User: The target is the pyrroline-5-carboxylate reductase dimerisation domain-containing protein from Proboscia inermis.

Target sequence: MICLPSVSTLQGMCLMVPKDHSEDNNIKTMFESLGGCIECESEEIMRAMMVPTGLMGPMYAILQSNRDWLVEKGVPPGDASFFLAKLYLGMMLDAEKDCHDPEHFDNLVHEQTPGGLNEQSIENLKRMNAFDSYRSAMDSMLSRLEGKTDGYVDNT

Starting minibinder: GRLKIFLFLYPKDKKITNEEIAQFVADLVRDYFNKSSYDEINVSIERRGSLYVIKVTKEGTTIELIVEGNQ

A model of the two together, with the target as the first chain:
């Protein structure tokens, strides 16, 4: 049994500021082995990039909600959980494959089958403000990281 | 100068605690700088809520690492 973690047992992302390659090349190389390293133009940019790390909980809540919906339709809970985990993993592998292309996500959204379930679902969720609600939550997280608010969206 | 690093890490084996991850990163940074320099390097770890702040000081330069592990 390995008692201590090693680089091969960790996954992660590294954000660095300031953008000064010549002085810190060795430390950047060290952290790149963990899963990637991005040199940020400013602390403000780094703070913004920290925000999506707060969306892990919401993603798990989405999986939980989808599983519960399937169970209500008669799917055994174990099958629902297994199917959803495998489905979402496949989607993330597609997102990662060409992730350095700045238009890759646009292509994934645009290339859904015309008239199919995915295209219709994108339009329905857009009309229901699902995507805008996520953006508002991200703004609230950023405001908290900036020290301006407590991060809740409550209007009081 | 001053270098700030944010690390978002999670172990492939979820048996490892956030404290163990922070200590591993601190040890890794200390070993790396000691192997690349004969000057003394100081490493400290401070917990700030769900985050660990790791400071590495070498020759008057401070590198601040902020580590958030699997929550």
């Amino acid at each position: 049994m390995i008692c201590l973690p090693s680089v091969s047992t960790l996954q992660g992302m590294c954000l660095m500021v300031p953008k000064d390659h010549s002085e810190d090349n060795n430390i950047k190389t060290m952290f790149e082995s963990l899963g990637g390293c991005i040199e940020c133009e400013s602390e403000e940019i780094m703070r913004a990039m920290m925000v999506p790390t707060g969306l892990m909980g919401p993603m798990y809540a989405i999986l939980q909600s989808n599983r519960d919906w399937l169970v209500e339709k008669g799917v055994p809970p174990g099958d629902a959980s297994f199917f959803l985990a495998k489905l979402y993993l496949g989607m993330m592998l597609d997102a990662e494959k060409d992730c350095h292309d700045p238009e890759h996500f646009d292509n994934l959204v645009h290339e859904q089958t015309p008239g199919g379930l995915n295209e219709q679902s994108i339009e329905n969720l857009k009309r229901m403000n699902a995507f805008d609600s996520y953006r508002s939550a991200m703004d609230s997280m950023l405001s908290r990281l900036e020290g301006k608010t407590d991060g809740y969206v409550d209007n009081t | 100068g001053r270098l700030k690093i944010f690390l978002f890490l999670y172990p492939k084996d979820k048996k490892i605690t956030n404290e163990e991850i922070a200590q591993f990163v601190a040890d890794l940074v200390r070993d790396y700088f000691n192997k690349s320099s004969y000057d003394e390097i100081n490493v400290s770890i401070e917990r700030r809520g769900s985050l660990y702040v790791i400071k590495v000081t070498k020759e008057g330069t401070t590198i601040e690492l902020i580590v958030e592990g699997n929550q």

All structures and binding outcomes here are computed predictions, unconfirmed by measurement. After F33V, does the binder attach to the target better than before?

Expert: No, it is predicted to attach about as before. F33, in the binder's first helix, rests against target I27, while the smaller valine makes no lasting contact. The ring appears dispensable here. The starting design remains the running best.

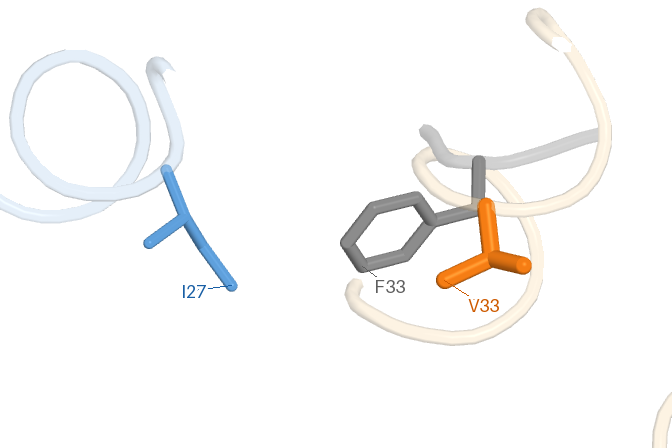
F33V beside target I27, with the old side chain gray, the new one orange and target residues blue. Only one of the repeated predictions is pictured each time, with dashes for its possible hydrogen bonds; some don't hold up in repeat predictions, and the text doesn't count them.

User: Compared with the running best, does the E68Q version have improved binding?

Expert: Yes, predicted binding improves, and E68Q is kept. Either side chain, on the binder's fourth strand, only grazes target T53. Elsewhere, binder K58 gains a salt bridge with target E23, and binder K12 loses its hydrogen bond to the backbone of target S8. Removing a negative charge may help indirectly, but the local contacts do not explain the gain.

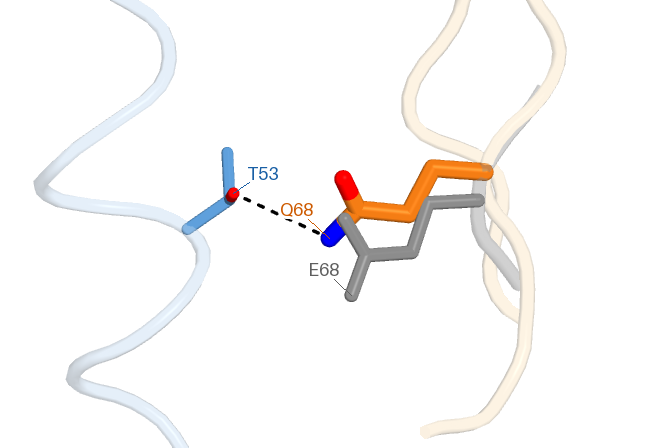
E68Q with target T53.

User: What is the impact of D27A on binding strength?

Expert: Predicted strength is essentially unaffected, so D27 stays. Neither residue at this first-helix position holds a contact with the target. Binder K12 stops touching target Q11, at no evident cost.

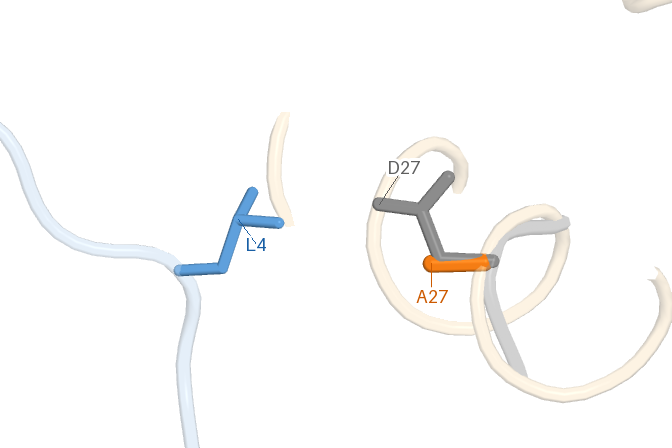
D27A with target L4.

User: Does the binder attach better after F6S?

Expert: No, it is predicted to attach far less well, and F6 stays. On the binder's first strand, F6 forms a backbone hydrogen bond with target L15 and sets its ring against target L15, M46 and M50. Serine keeps the bond, but its packing shrinks to M50, and binder K58 loses its salt bridge to target E23. A small polar group probably covers this hydrophobic patch too poorly.

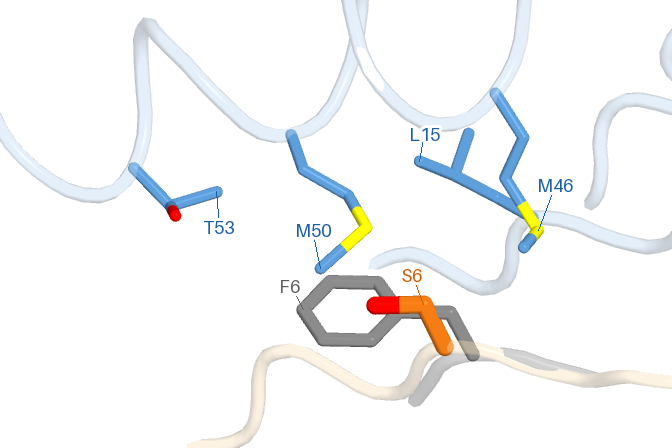
F6S with target L15, M46, M50 and T53.

User: Does P11S improve binding over the running best?

Expert: Yes, modelled binding improves. Proline, at the end of the first strand, only brushes target T9 and L10, whereas serine hydrogen-bonds to the backbone of T9. Unlike proline, serine can donate hydrogen bonds, which may explain the gain even though binder K12 loses its packing against target T9 and Q11. P11S is carried forward with E68Q.

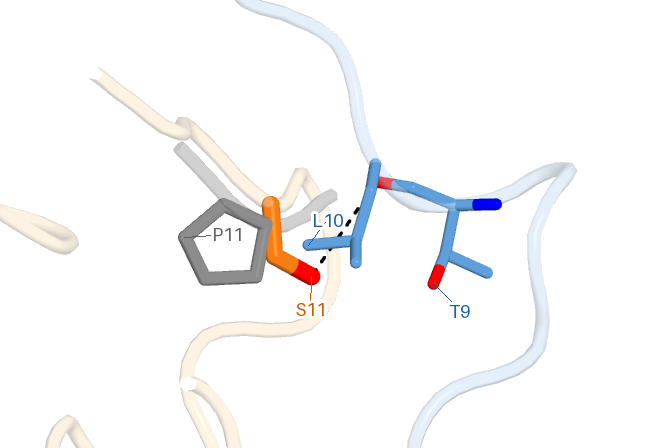
P11S with target T9 and L10.

User: How does I63V affect binding strength?

Expert: Computed strength decreases sharply, so I63 stays. This fourth-strand isoleucine hardly reaches target I27, while valine settles against it. Binder I5, Y10 and V29 gain contacts with target F31, M56 and M30, respectively. However, binder L3 parts from target M16, binder I21 parts from target L10, and binder S11 loses its bond to target T9. These mixed shifts do not clearly account for so large a drop.

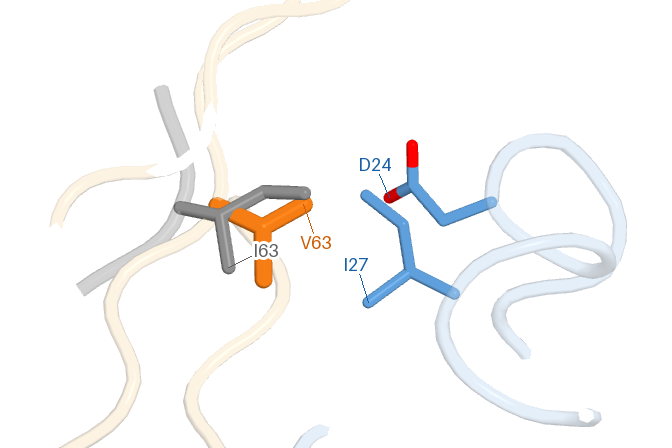
I63V with target D24 and I27.

User: With L7R, does the binder attach better than before?

Expert: No, it is expected to attach far less well. L7, in the middle of the first strand, lies against target C14 and F31. With arginine, the binder cannot be placed reliably, so its new contacts are unknown. A long, charged side chain probably suits this nonpolar site poorly. L7 is retained.

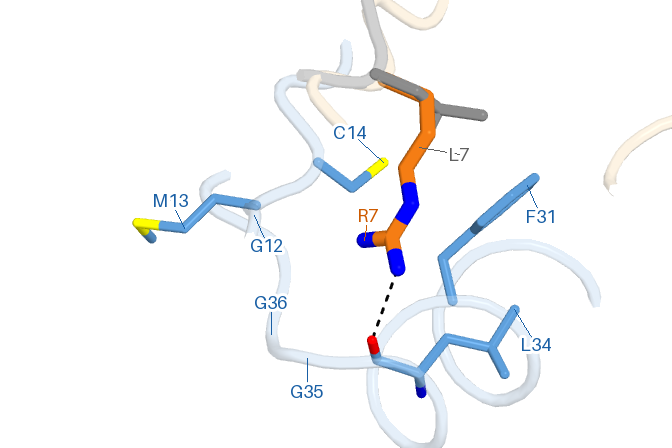
L7R with nearby target residues, including C14, F31 and L34.

User: Is binding improved in the I21F version?

Expert: No, predicted binding declines, and I21 stays. Both side chains reach from the first helix to target L10. Binder E20 gains a contact with target I2, while binder S11 loses its bond to the backbone of target T9. The bulkier ring may disturb the fit nearby.

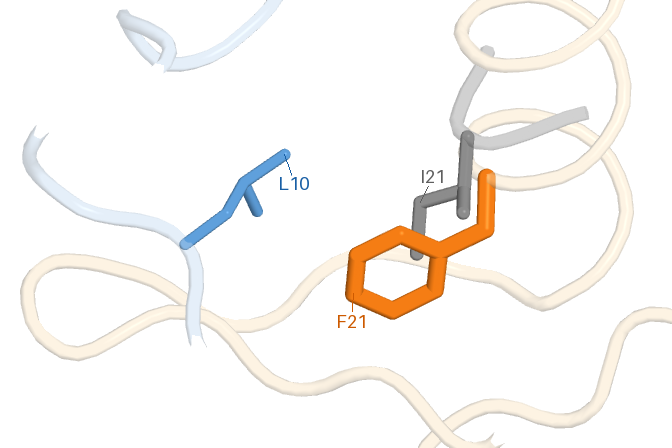
I21F with target L10.

User: What does S44T do to binding strength?

Expert: Modelled strength is about the same. Neither serine nor threonine at this second-strand position engages the target, so the added methyl group seems to have little to act on. The running best is unchanged.

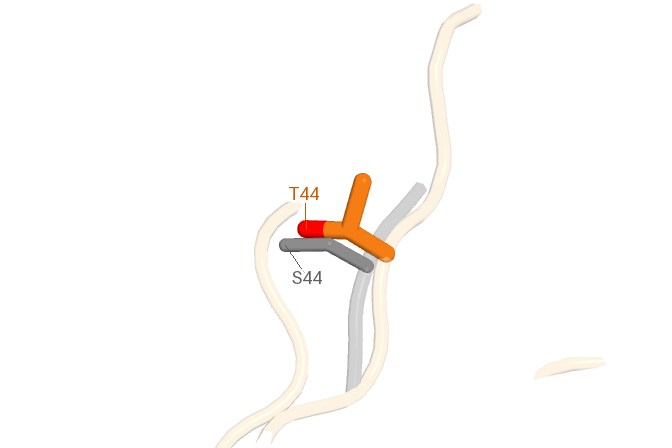
S44T, with no target residue close enough to be drawn.

User: After F8V, does the binder attach better?

Expert: No, it is predicted to attach about as before, so F8 stays. This first-strand residue forms a backbone hydrogen bond with target M13 and leans on target T53 and M56. Valine keeps the bond and the T53 contact, touching M13 in place of M56. Binder S11 still bonds to target T9, though no longer to its backbone. A smaller hydrophobic group appears sufficient.

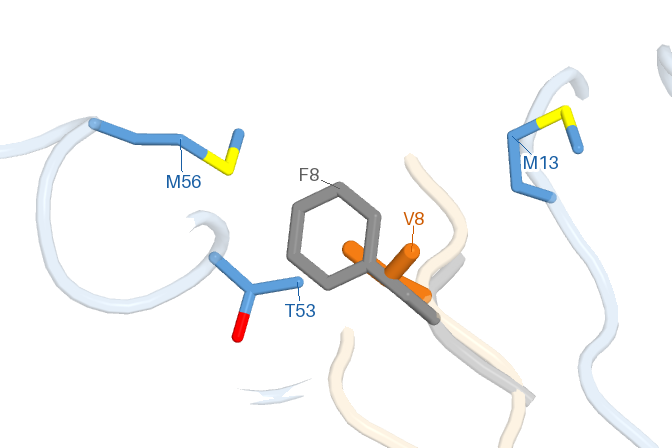
F8V with target M13, T53 and M56.

User: Compared with the running best, does L9E improve binding?

Expert: No, computed binding declines steeply. L9, on the first strand, makes only glancing contact with target Q11, G12 and L34, and the glutamate version yields no dependable bound structure. Such light contacts do not explain the loss, though burying a charge near target L34 could be costly. L9 is kept.

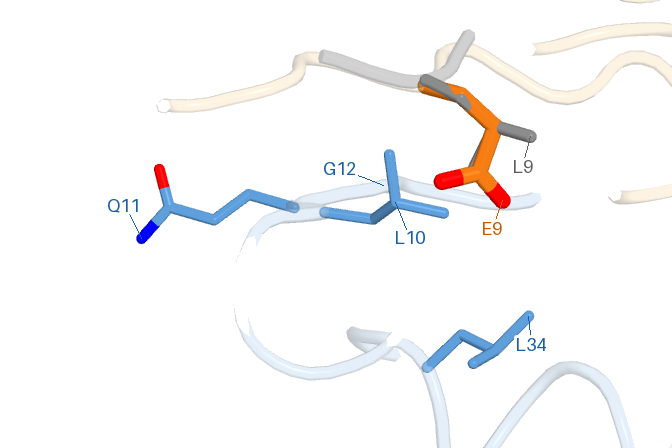
L9E with target L10, Q11, G12 and L34.

User: What is the impact of K4E on binding strength?

Expert: Predicted strength decreases, so K4 stays. On the first strand, K4 forms a backbone hydrogen bond with target V17 and a salt bridge with target E43. Glutamate preserves the backbone bond but brings a negative charge close to E43. Trading attraction for repulsion is the likely cause.

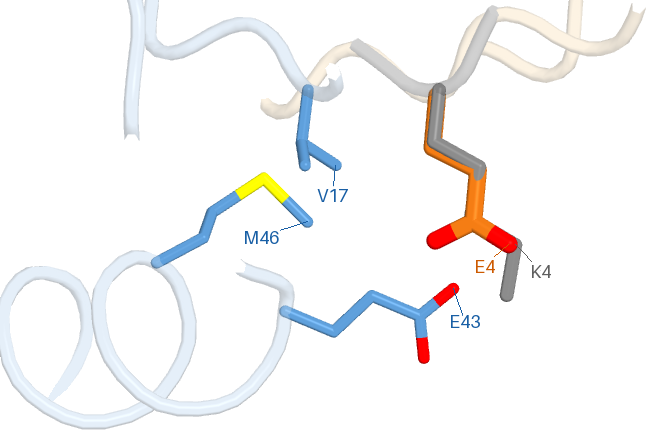
K4E with target V17, E43 and M46.

User: Does F8W make the binder attach better?

Expert: No, modelled attachment is about as before, and F8 remains. Tryptophan keeps the backbone bond to target M13 and the packing against target T53 and M56. Binder I5 gains a contact with target F31, while binder S11 loses its bond to the backbone of target T9. Together with valine, this suggests that position 8 accepts hydrophobic groups of quite different sizes.

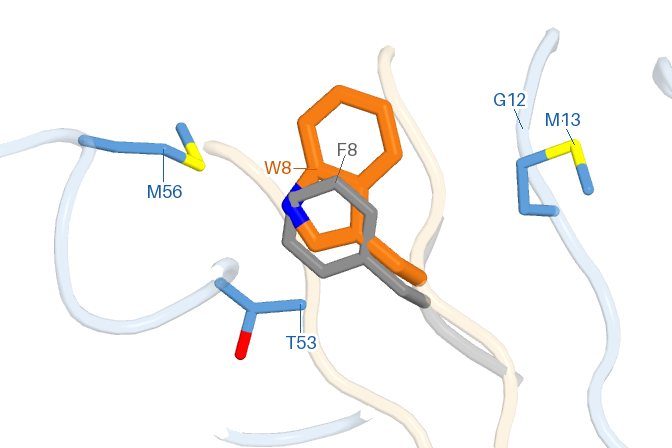
F8W with target G12, M13, T53 and M56.

User: Does the I5T version bind better than the running best?

Expert: No, predicted binding declines greatly. I5 extends from the first strand to target M16 and I27, and with threonine no trustworthy placement emerges. Both residues are branched near the backbone and suit strands, so the likelier problem is a shorter, more polar side chain at a hydrophobic site. I5 stays.

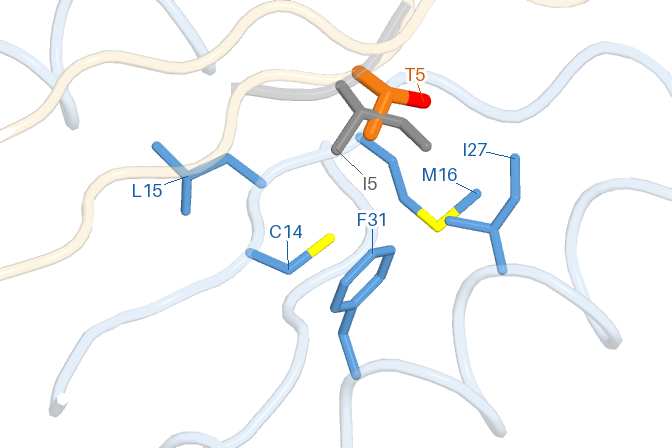
I5T with target C14, L15, M16, I27 and F31.

User: How does T62D affect binding strength?

Expert: Computed strength increases, and T62D joins E68Q and P11S. Neither residue at this fourth-strand position has a stable target contact, so the effect is presumably indirect. The backbone of binder G1 gains a hydrogen bond to target H21, and binder L3 and F33 now meet target E23, while binder I5 loses touch with target M16. A closer fit around target H21 and E23 may be responsible.

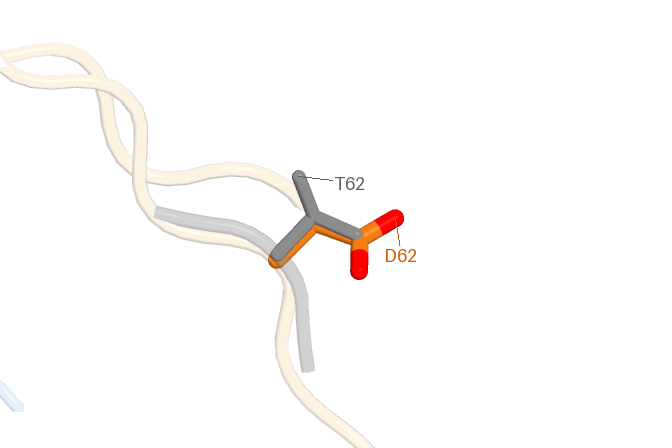
T62D, with no target residue near enough to be shown.

User: With T62D in place, does the binder attach better after F8V?

Expert: No, it is again predicted to attach about as before. Valine keeps the backbone bond to target M13 and the contact with target T53, and swaps packing against target M56 for M13. The tolerance seems to hold in this background too. The running best keeps F8.

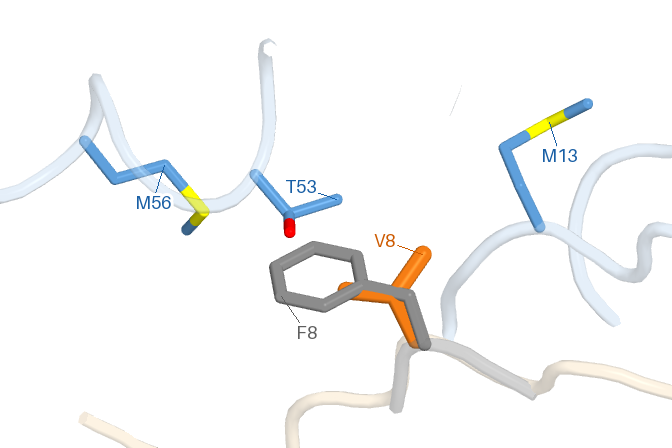
F8V with target M13, T53 and M56.

User: Does L65I improve binding over the running best?

Expert: No, predicted binding is on a par. L65, on the fourth strand, touches target F31, while isoleucine has no persistent target contact. That contact appears expendable, at least when the side chain remains hydrophobic. L65 stays.

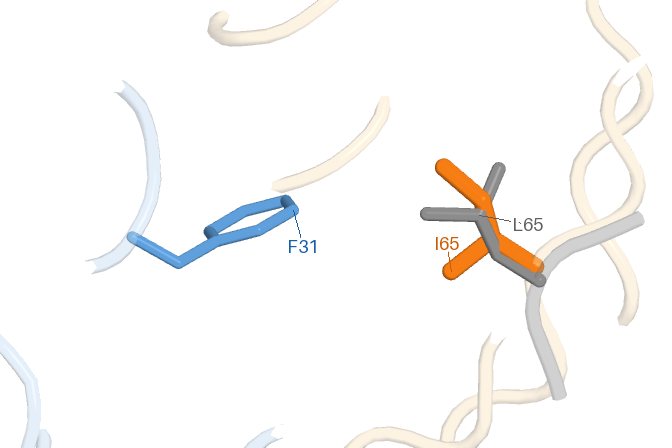
L65I with target F31.

User: What is the impact of L65K on binding strength?

Expert: Modelled strength decreases sharply, and the change is dropped. Lysine also loses the contact with target F31, and the binder shifts on the target. Binder G1, L3 and F8 lose their contacts with target H21, E23 and M56, respectively, while binder I5, F8 and L9 pick up target M16, M13 and F31. Since isoleucine gives up F31 without evident harm, the likelier cause is a charge placed among hydrophobic side chains.

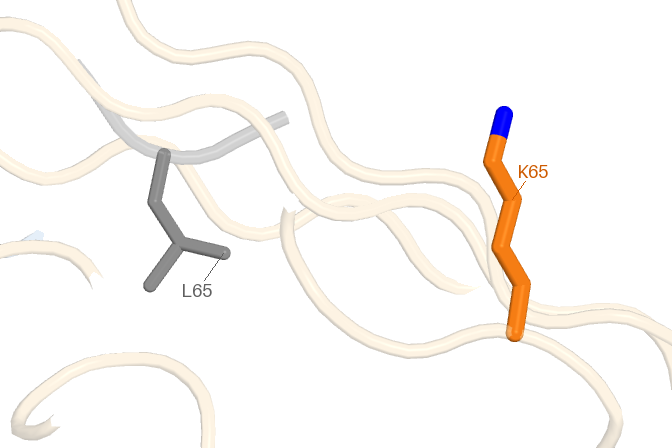
L65K, with the old binder laid onto the new pose and no target residue close enough to be drawn.

User: Which design is best overall, and what does this target want from a binder?

Expert: The best design carries P11S, T62D and E68Q, and is predicted to bind far better than the start, with a confidently modelled interface.

Its sequence: GRLKIFLFLYSKDKKITNEEIAQFVADLVRDYFNKSSYDEINVSIERRGSLYVIKVTKEGTDIELIVQGNQ

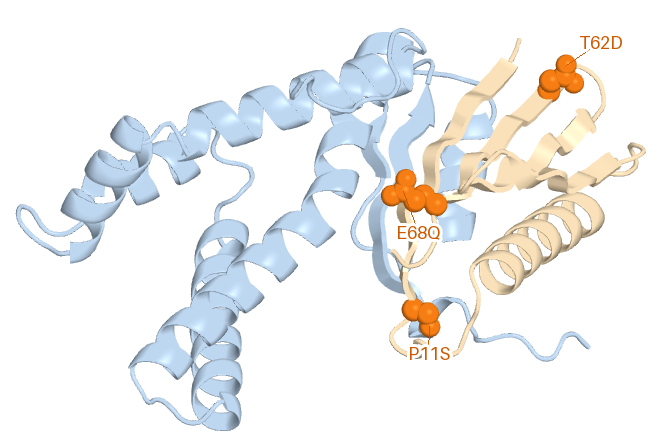
The whole final complex, with the target pale blue, the binder pale orange and side chains that differ from the start as orange spheres.

The predictions favor a binder strand that pairs with a target strand, through backbone hydrogen bonds from binder K4, F6, F8 and Y10 to target V17, L15, M13 and Q11. Along it, they favor a positive charge at position 4, facing target E43, and hydrophobic side chains at positions 5, 6, 7 and 9, facing target I27, M50, F31 and L34, respectively. Position 8 accepts valine, phenylalanine or tryptophan.

The binder's first helix adds nonpolar contacts, with F24 against target L10 and with V25, L28, V29 and Y32 over the patch formed by target M30 and F31, though no trial tests these. The predictions prefer isoleucine at binder positions 21 and 63, and leucine or isoleucine at 65. They also favor binder S11, D62 and Q68, for less certain reasons: in the final model Q68 hydrogen-bonds to target T53, while S11 and D62 have no steady contact.

The predictions argue against charges at binder positions 7, 9 and 65, small polar residues at 5 and 6, and a negative charge at 4. Hydrophobic swaps also need care, since both I21F and the seemingly mild I63V weaken predicted binding.